# Tuning a nanobody against a STAS domain protein

The target is a STAS domain-containing protein from Planctomycetales: MSSADEQLKIYAVGKRTVLGFGGQEILGQTSVAEYRDHLLSLIEEHAAETVAFDLSGIAVIPSGMLGLLASLREHDVAVELFNLSDDIREVLAITRLDELLKVCDGPALAESDGEPSSGTDS

The starting nanobody, numbered sequentially along its chain: QVQLVESGGGLVRPGGSLRLSCAASGSISRLSGLGWYRQAPGKQRELVARIASAGRIIYADSVKGRFTISRDNAKNAVYLQMNSLKPEDTAVYYCNARDLRYGTTDYWGQGTQVTVSS

Co-folded model of the target and the binder:
Amino acid sequence: MSSADEQLKIYAVGKRTVLGFGGQEILGQTSVAEYRDHLLSLIEEHAAETVAFDLSGIAVIPSGMLGLLASLREHDVAVELFNLSDDIREVLAITRLDELLKVCDGPALAESDGEPSSGTDS
Amino acid sequence: QVQLVESGGGLVRPGGSLRLSCAASGSISRLSGLGWYRQAPGKQRELVARIASAGRIIYADSVKGRFTISRDNAKNAVYLQMNSLKPEDTAVYYCNARDLRYGTTDYWGQGTQVTVSS
Repeated sequence: MSSADEQLKIYAVGKRTVLGFGGQEILGQTSVAEYRDHLLSLIEEHAAETVAFDLSGIAVIPSGMLGLLASLREHDVAVELFNLSDDIREVLAITRLDELLKVCDGPALAESDGEPSSGTDS
Repeated sequence: QVQLVESGGGLVRPGGSLRLSCAASGSISRLSGLGWYRQAPGKQRELVARIASAGRIIYADSVKGRFTISRDNAKNAVYLQMNSLKPEDTAVYYCNARDLRYGTTDYWGQGTQVTVSS
């Protein structure tokens, strides 16, 4: 089991998949390639069209991870970012990655986003 | 900026096959994905299949195993091979291209009619 499985938390699955890092710093613990492989596997498994990332508790994000997130558009996946620190917001603006990664307000989970991939809610 | 032209629709008997083609008249190198949707009379437009620029493929459950989407990068084209056609596949089929560069922008073709009837 890769470290990416342990560090990348799944908050919701499906067409809109919501992920986070549990407030843990992601620098240096797992290669970007392992995060990429795990993330693409989740996207395929759940037929995701949008991936939302909850960045609560993340002060710094490596440029390699930002590149990975931006690359998801090549997989026909829109990316939304929530709960950004001021520092991360500034990095996105300076690099103009905020044109590719949608910075969103409000909670990463909406009422409908909490549905499990099993498709049973009743 | 991207224009999409579908072709290959027609009348076919149940169990038959058709191949739909969609040609894009613009740069598709920055487009995130291409796909096929369909709309039967009185129904909402529904996804049939999508193929991403990096090769990821999604099918609707109702067509898995019968339909195959493919892409020809040299021709800026996407295809839908439809096998084992059923009357419930009767619909107008639309080509779609998606650009995720500045939010989500969808481009749609004019549609091509597929009719499956005995």

Every structure and change in binding described here is predicted, not measured.

## Step 1: p.Arg98His

With p.Arg98His in place, the binder is predicted to underperform the starting design, which stays. Arg98, in CDR3, forms a salt bridge with target Asp76. Histidine is shorter and mostly neutral, so it probably cannot replace that pairing, and the variant finds no reliable pose.

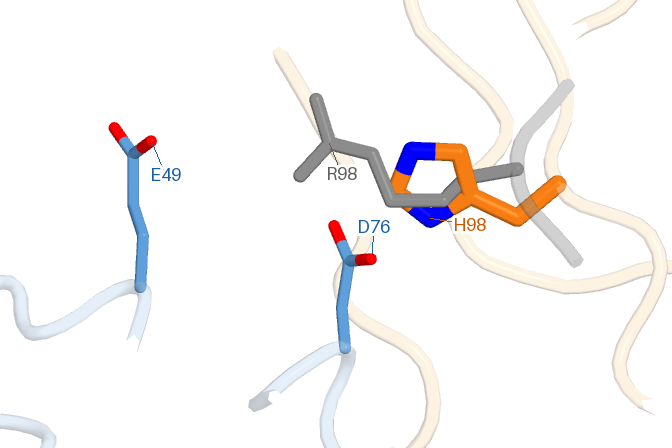
p.Arg98His laid onto the earlier pose near target Glu49 and Asp76, with the old side chain gray, the new one orange and target residues blue. Throughout, dashed lines are the polar contacts of just the one model drawn; the text follows the consensus of the predictions, so the two can differ.

## Step 2: p.Gly33Leu and p.Arg50Tyr

The expected outcome of p.Gly33Leu with p.Arg50Tyr is a loss of binding, so neither is kept. Gly33 in CDR1 grazes target Asp76, while Arg50 in CDR2 forms a salt bridge with it. Added bulk or lost charge could each explain why no convincing complex emerges.

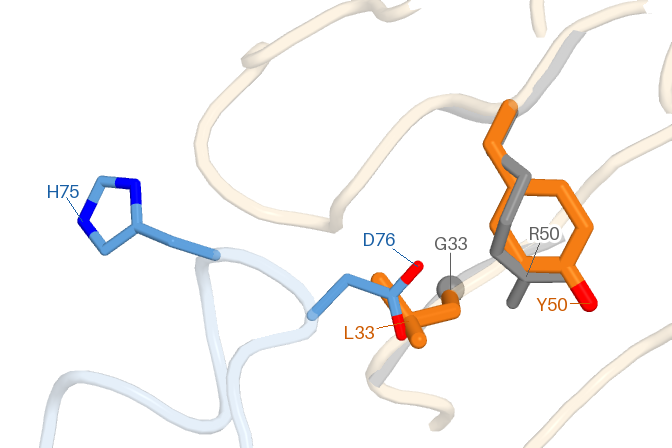
p.Gly33Leu and p.Arg50Tyr laid onto the earlier pose near target His75 and Asp76.

## Step 3: p.Ile58Leu and p.Arg101Asn

Against the starting design, p.Ile58Leu with p.Arg101Asn likely wins on predicted binding, and both carry forward. In CDR2, Leu58 rests against target Ala47, which isoleucine only brushed. In CDR3, Asn101 keeps arginine's faint contacts with target Glu99 and Leu100 and adds one with Arg73. Better packing may help, as may removing a positive charge near Arg73, but the two are not tested separately.

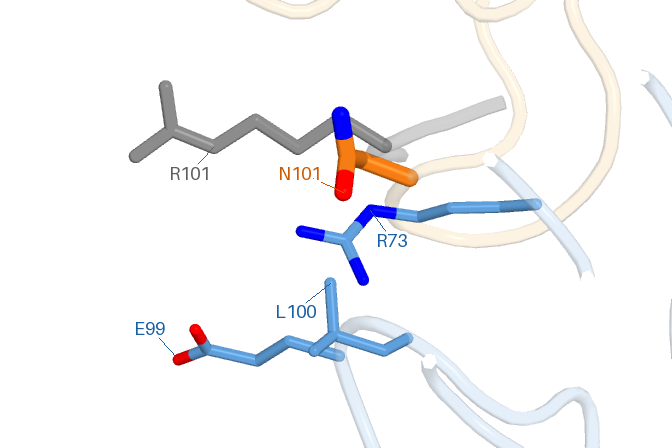
p.Arg101Asn with target Arg73, Glu99 and Leu100.

## Step 4: p.Arg50His, p.Leu58Tyr and p.Tyr102Lys

The predicted effect of p.Arg50His, p.Leu58Tyr and p.Tyr102Lys on binding is strongly negative, and all are dropped. The old residues supply the salt bridge to target Asp76 and packing against Ala47 and Glu99, respectively. With all three changed and no dependable pose, the blame cannot be divided.

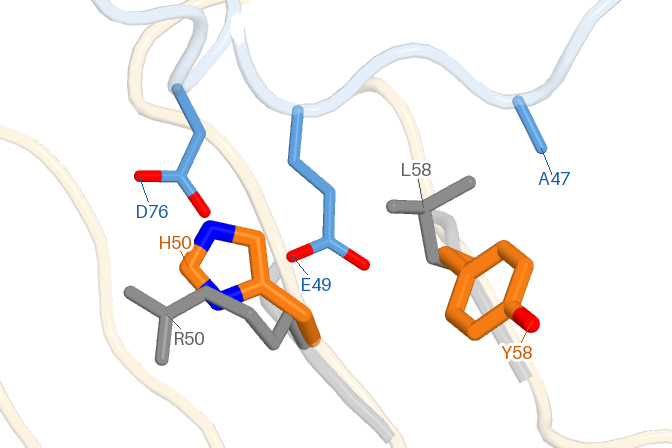
p.Arg50His and p.Leu58Tyr laid onto the earlier pose near target Ala47, Glu49 and Asp76.

## Step 5: p.Ala54His, p.Arg98Asn and p.Gly103Ile

The variant with p.Ala54His, p.Arg98Asn and p.Gly103Ile has much lower predicted affinity than the best design so far and is set aside. Ala54 in CDR2 sits against target Glu74, their backbones hydrogen bonded. Arg98 by now only skims target Glu49 and Asp76, and Gly103 skims Glu99. The variant cannot be placed reliably, leaving the cause open.

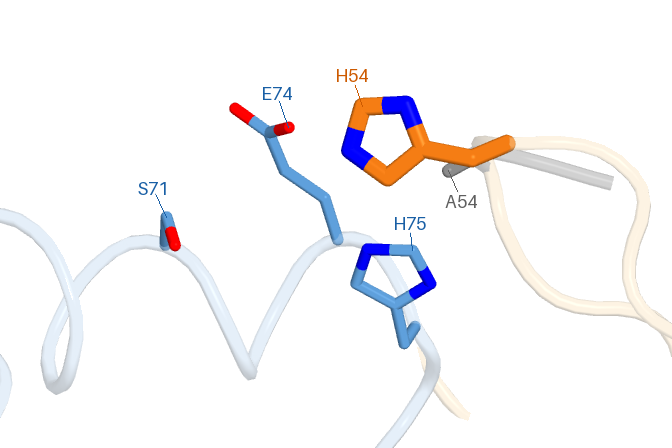
p.Ala54His laid onto the earlier pose near target Ser71, Glu74 and His75.

## Step 6: p.Arg30Ser and p.Ala52Gly

Modelled binding after p.Arg30Ser and p.Ala52Gly is about the same, and neither is adopted. Position 30 in CDR1 makes no lasting contact either way. Without its methyl group, position 52 in CDR2 stops packing against target His75 and Asp76. Binder Ser32 also loses its hydrogen bond to the target's Arg73 backbone, while Leu58 gains packing on target Glu49, which may compensate.

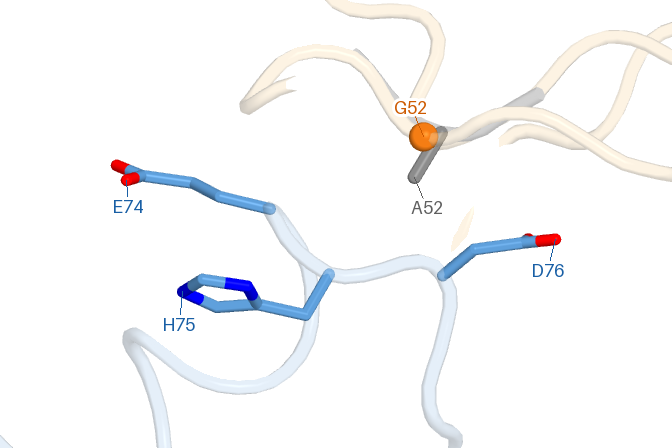
p.Ala52Gly with target Glu74, His75 and Asp76.

## Step 7: p.Ser32Tyr and p.Gly33Lys

With p.Ser32Tyr and p.Gly33Lys in place, the binder is predicted to fall far behind the best design so far, so both are discarded. These small CDR1 residues lie close to the target, Ser32 bonding to the Arg73 backbone and Gly33 grazing Asp76. Two large replacements may crowd the site, though no trustworthy pose shows this.

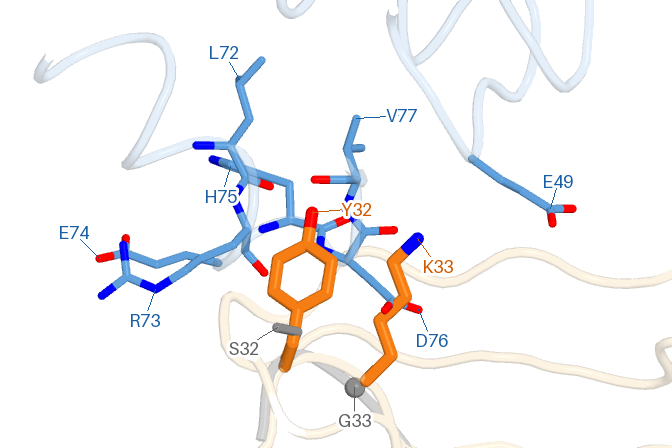
p.Ser32Tyr and p.Gly33Lys laid onto the earlier pose near target Glu49 and Leu72 through Val77.

## Step 8: p.Ser32Tyr

The computed outcome of p.Ser32Tyr alone is a large loss of binding, and serine stays. Again there is no reliable pose, so tyrosine is enough to do the damage in this design. Its long, hydroxyl-tipped ring may fit poorly where serine bonds to the target's Arg73 backbone.

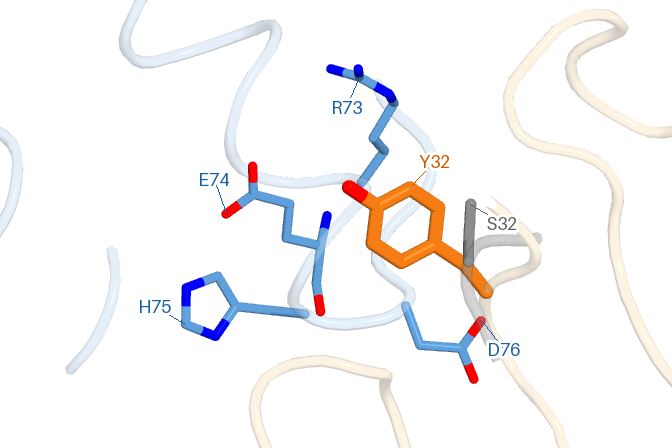
p.Ser32Tyr laid onto the earlier pose near target Arg73 through Asp76.

## Step 9: p.Tyr102Gly

Against the best design so far, p.Tyr102Gly likely wins on predicted binding and is kept. Tyrosine leans on target Glu99, whereas glycine makes backbone-to-backbone hydrogen bonds with target Glu99 and Leu100. Losing the side chain probably lets CDR3 bend close enough to pair. Elsewhere, binder Ser32 moves its hydrogen bond from target Arg73 to Asp76, and binder Arg56 loses one to the target's Ile43 backbone.

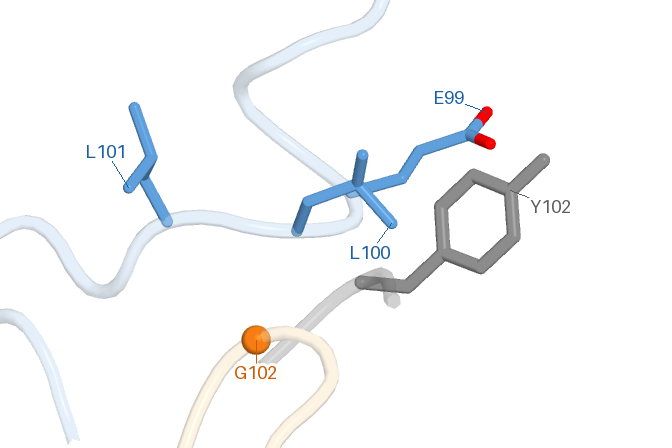
p.Tyr102Gly with target Glu99, Leu100 and Leu101.

## Step 10: p.Ser32Phe and p.Ser53Arg

The predicted effect of p.Ser32Phe and p.Ser53Arg on binding is neutral, so the design stays as it is. Phe32 exchanges the hydrogen bond to target Asp76 for packing against Arg73 and Glu74. Arg53, in CDR2, exchanges a hydrogen bond to the Glu74 backbone for packing and a salt bridge with that residue. A ring can therefore fit at position 32. Tyrosine's result may reflect its hydroxyl or the different residues then at 53 and 102.

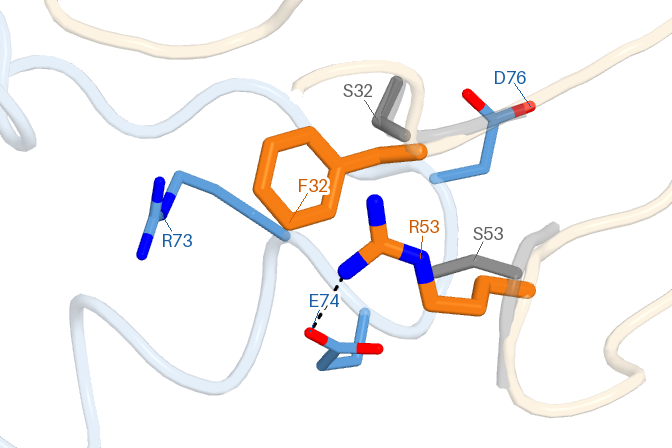
p.Ser32Phe and p.Ser53Arg with target Arg73, Glu74 and Asp76.

## Step 11: p.Leu31Phe, p.Ser32Phe and p.Ser53Arg

The variant with p.Leu31Phe, p.Ser32Phe and p.Ser53Arg has higher predicted affinity and becomes the best design so far. Phe32 again lies against target Arg73 and Glu74, Arg53 pairs with Glu74, and binder Arg56 recovers its bond to the target's Ile43 backbone. Only Phe31 separates this from step 10, yet like leucine it has no steady target contact. Its benefit in this combination may come from shaping CDR1.

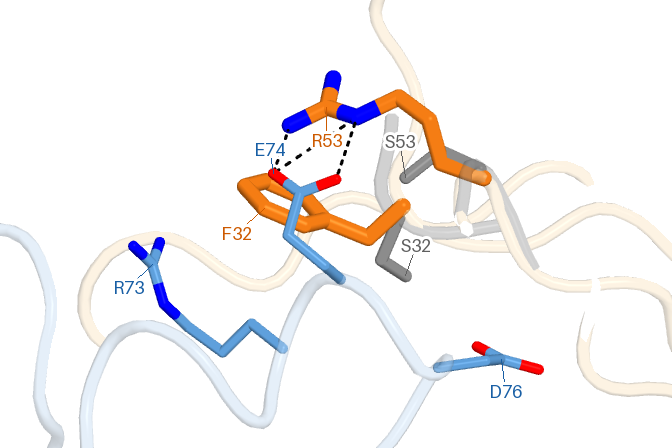
p.Ser32Phe and p.Ser53Arg beside target Arg73, Glu74 and Asp76.

## Step 12: p.Ala52Ser and p.Asn101Gly

Predicted binding after p.Ala52Ser and p.Asn101Gly is much weaker, and both are dropped. Ser52 keeps alanine's packing and adds a hydrogen bond to the target's Glu74 backbone, while binder Arg98 regains its salt bridge to target Asp76. But Gly101 lacks the hydrogen bond Asn101 now makes to target Arg73, and binder Gly102 loses both backbone bonds. A loosened CDR3 is a plausible cause, though neither mutation is isolated.

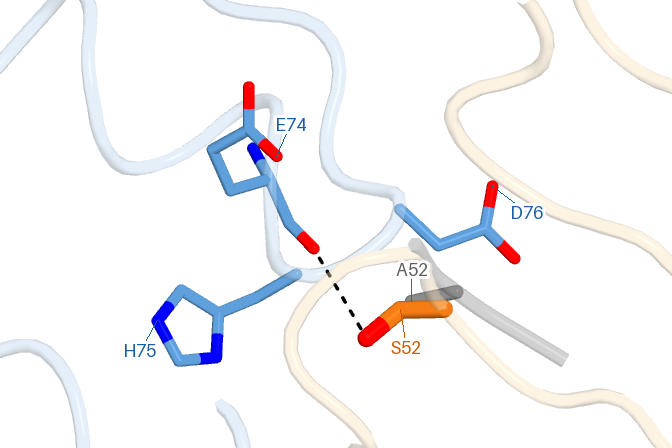
p.Ala52Ser with target Glu74, His75 and Asp76.

## Step 13: p.Arg50Asn

With p.Arg50Asn in place, the binder is predicted to do far worse than the best design so far, so arginine stays. Short, neutral asparagine cannot reproduce the salt bridge to target Asp76. The nanobody docks differently, with Asn50 touching target Ile94 and bonding to its backbone, which suggests that Arg50 anchors the original pose.

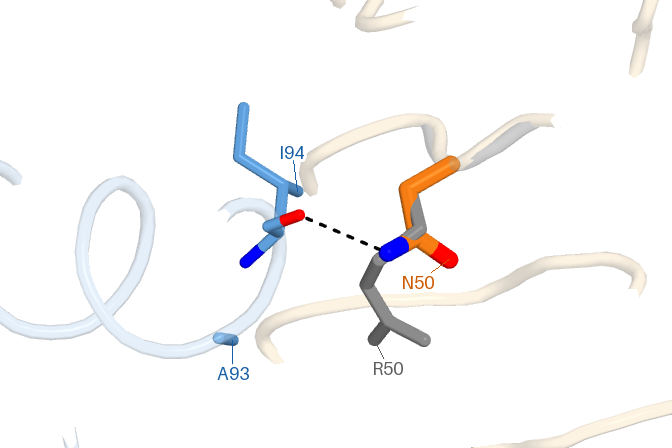
p.Arg50Asn near target Ala93 and Ile94, with the old binder laid onto the new pose.

## Step 14: p.Arg50Lys

The expected outcome of p.Arg50Lys is a loss of binding, and it is not kept. Lysine preserves the packing and salt bridge with target Asp76 and also touches Glu49, but binder Arg56 loses its bond to the target's Ile43 backbone. The loss is milder than with asparagine, suggesting that charge matters and that arginine's reach and flat tip add something more.

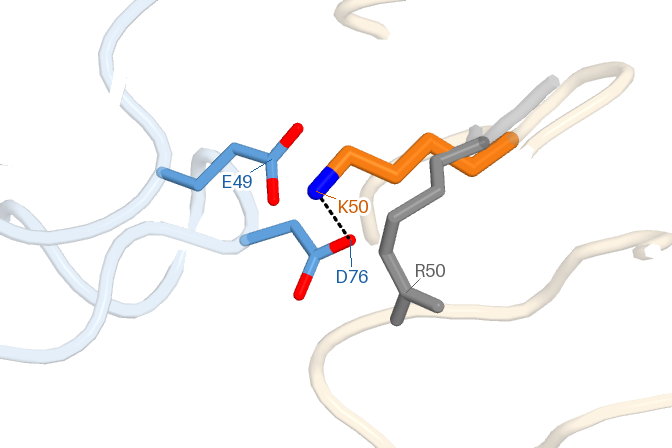
p.Arg50Lys with target Glu49 and Asp76.

## Step 15: p.Ala54Leu

Against the best design so far, p.Ala54Leu likely ties on predicted binding, and alanine stays. Both residues make the backbone bond to target Glu74 and pack against Glu74 and His75, while binder Arg53 gains some packing on Glu74. The backbone seems to do the main work here, leaving little for extra carbons to add.

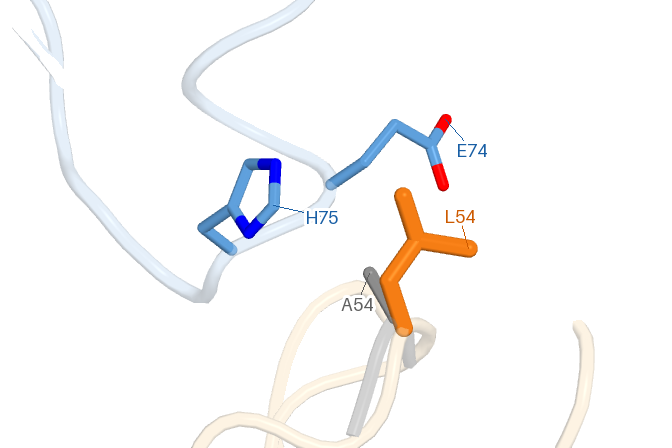
p.Ala54Leu with target Glu74 and His75.

## Step 16: p.Leu58Phe, p.Arg98Leu and p.Gly103Trp

The modelled effect of p.Leu58Phe, p.Arg98Leu and p.Gly103Trp on binding is strongly negative, and none is kept. Leu58 fits against target Ala47 and Glu49, while Arg98 and Gly103 only brush target Asp76 and Lys102, respectively. Crowding from the rings or loss of charge could be responsible, but no credible pose settles it.

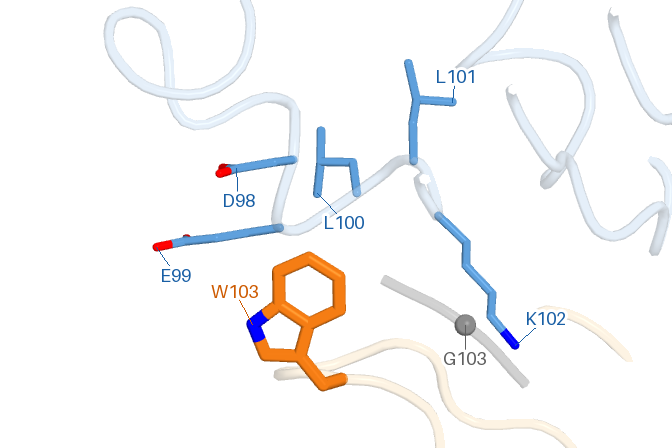
p.Gly103Trp laid onto the earlier pose near target Asp98 through Lys102.

## Step 17: p.Arg56Leu

The p.Arg56Leu variant has far lower predicted affinity and is discarded. Arg56 in CDR2 donates hydrogen bonds to the backbones of target Ile43, Ala48 and His75 and forms a salt bridge with Glu44. Leucine can do neither and merely rests on Glu44. Binder Gly102 also loses its backbone bonds. New contacts from binder Leu58 to target Glu44 and binder Arg98 to target Asp76 apparently cannot compensate.

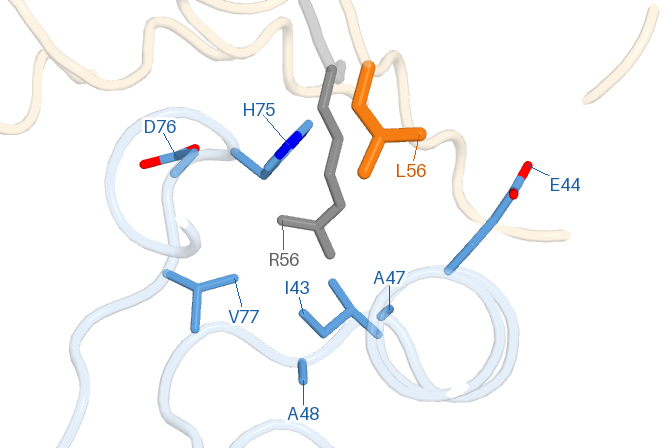
p.Arg56Leu with target Ile43, Glu44, Ala47, Ala48 and His75 through Val77.

## Step 18: p.Gly102Pro and p.Gly103Ser

Computed binding after p.Gly102Pro and p.Gly103Ser is much weaker, so both glycines stay. Pro102 packs against target Glu99, Leu100 and Lys102 but loses the backbone bonds, and Ser103 makes no lasting contact. The binder's own Leu100 lifts off target Arg73, Asp76 and Val77, despite new contacts from binder Phe32, Arg98 and Asp99. Proline's rigidity and missing backbone NH offer a likely explanation, though serine may contribute.

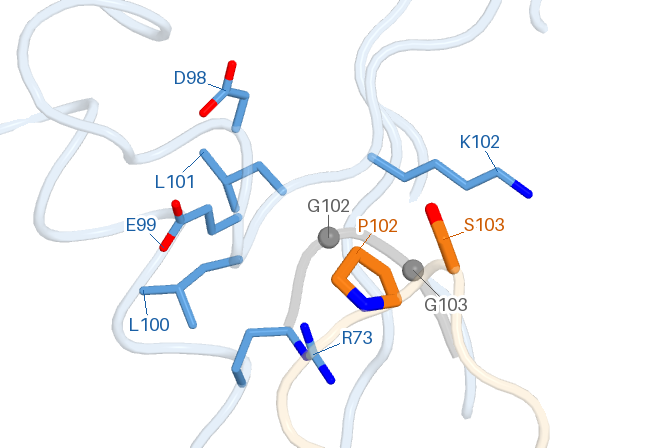
p.Gly102Pro and p.Gly103Ser with target Arg73 and Asp98 through Lys102.

## What this target wants

The best design overall comes from step 11 and carries p.Leu31Phe, p.Ser32Phe, p.Ser53Arg, p.Ile58Leu, p.Arg101Asn and p.Tyr102Gly. It is predicted to bind far better than the start, with a confidently modelled interface.

Its sequence is: QVQLVESGGGLVRPGGSLRLSCAASGSISRFFGLGWYRQAPGKQRELVARIARAGRILYADSVKGRFTISRDNAKNAVYLQMNSLKPEDTAVYYCNARDLNGGTTDYWGQGTQVTVSS

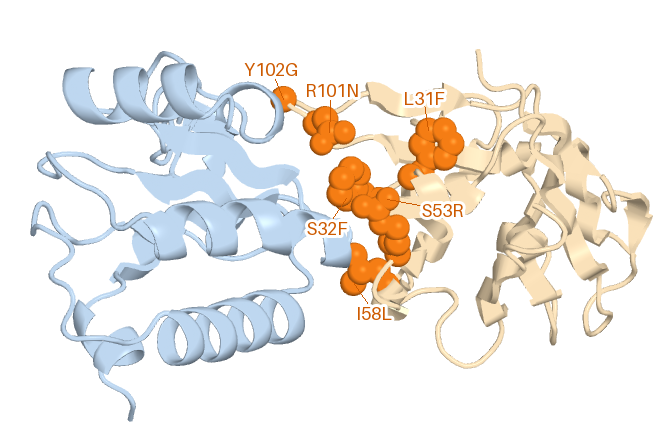
The final complex, with the target pale blue, the binder pale orange and side chains that differ from the start as orange spheres.

The predictions favor arginines in CDR2 facing the target's acidic residues. Arg50 pairs with Asp76, and Arg56 pairs with Glu44 while bonding to the nearby backbone. Arg53 pairs with Glu74, though its benefit appears only alongside the binder's Phe31 and Phe32.

Around them, the models favor nonpolar packing: binder Phe32 on target Arg73 and Glu74, binder Leu58 on target Ala47 and Glu49, and binder Leu100 on target Arg73 and Asp76 through Ala78. Alanine suffices at binder positions 52 and 54. In CDR3, the favored arrangement has Asn101 bonding to target Arg73 and a flexible Gly102 pairing with the backbone of target Glu99 and Leu100.

The predictions argue against replacing binder Arg50, even with lysine, making position 56 nonpolar, or putting tyrosine at 32. Replacing Arg98 or enlarging Gly33 or Gly103 also accompanies predicted losses, though mostly in combinations. Above all, they disfavor changes that break Gly102's backbone pairing, even when new contacts appear elsewhere.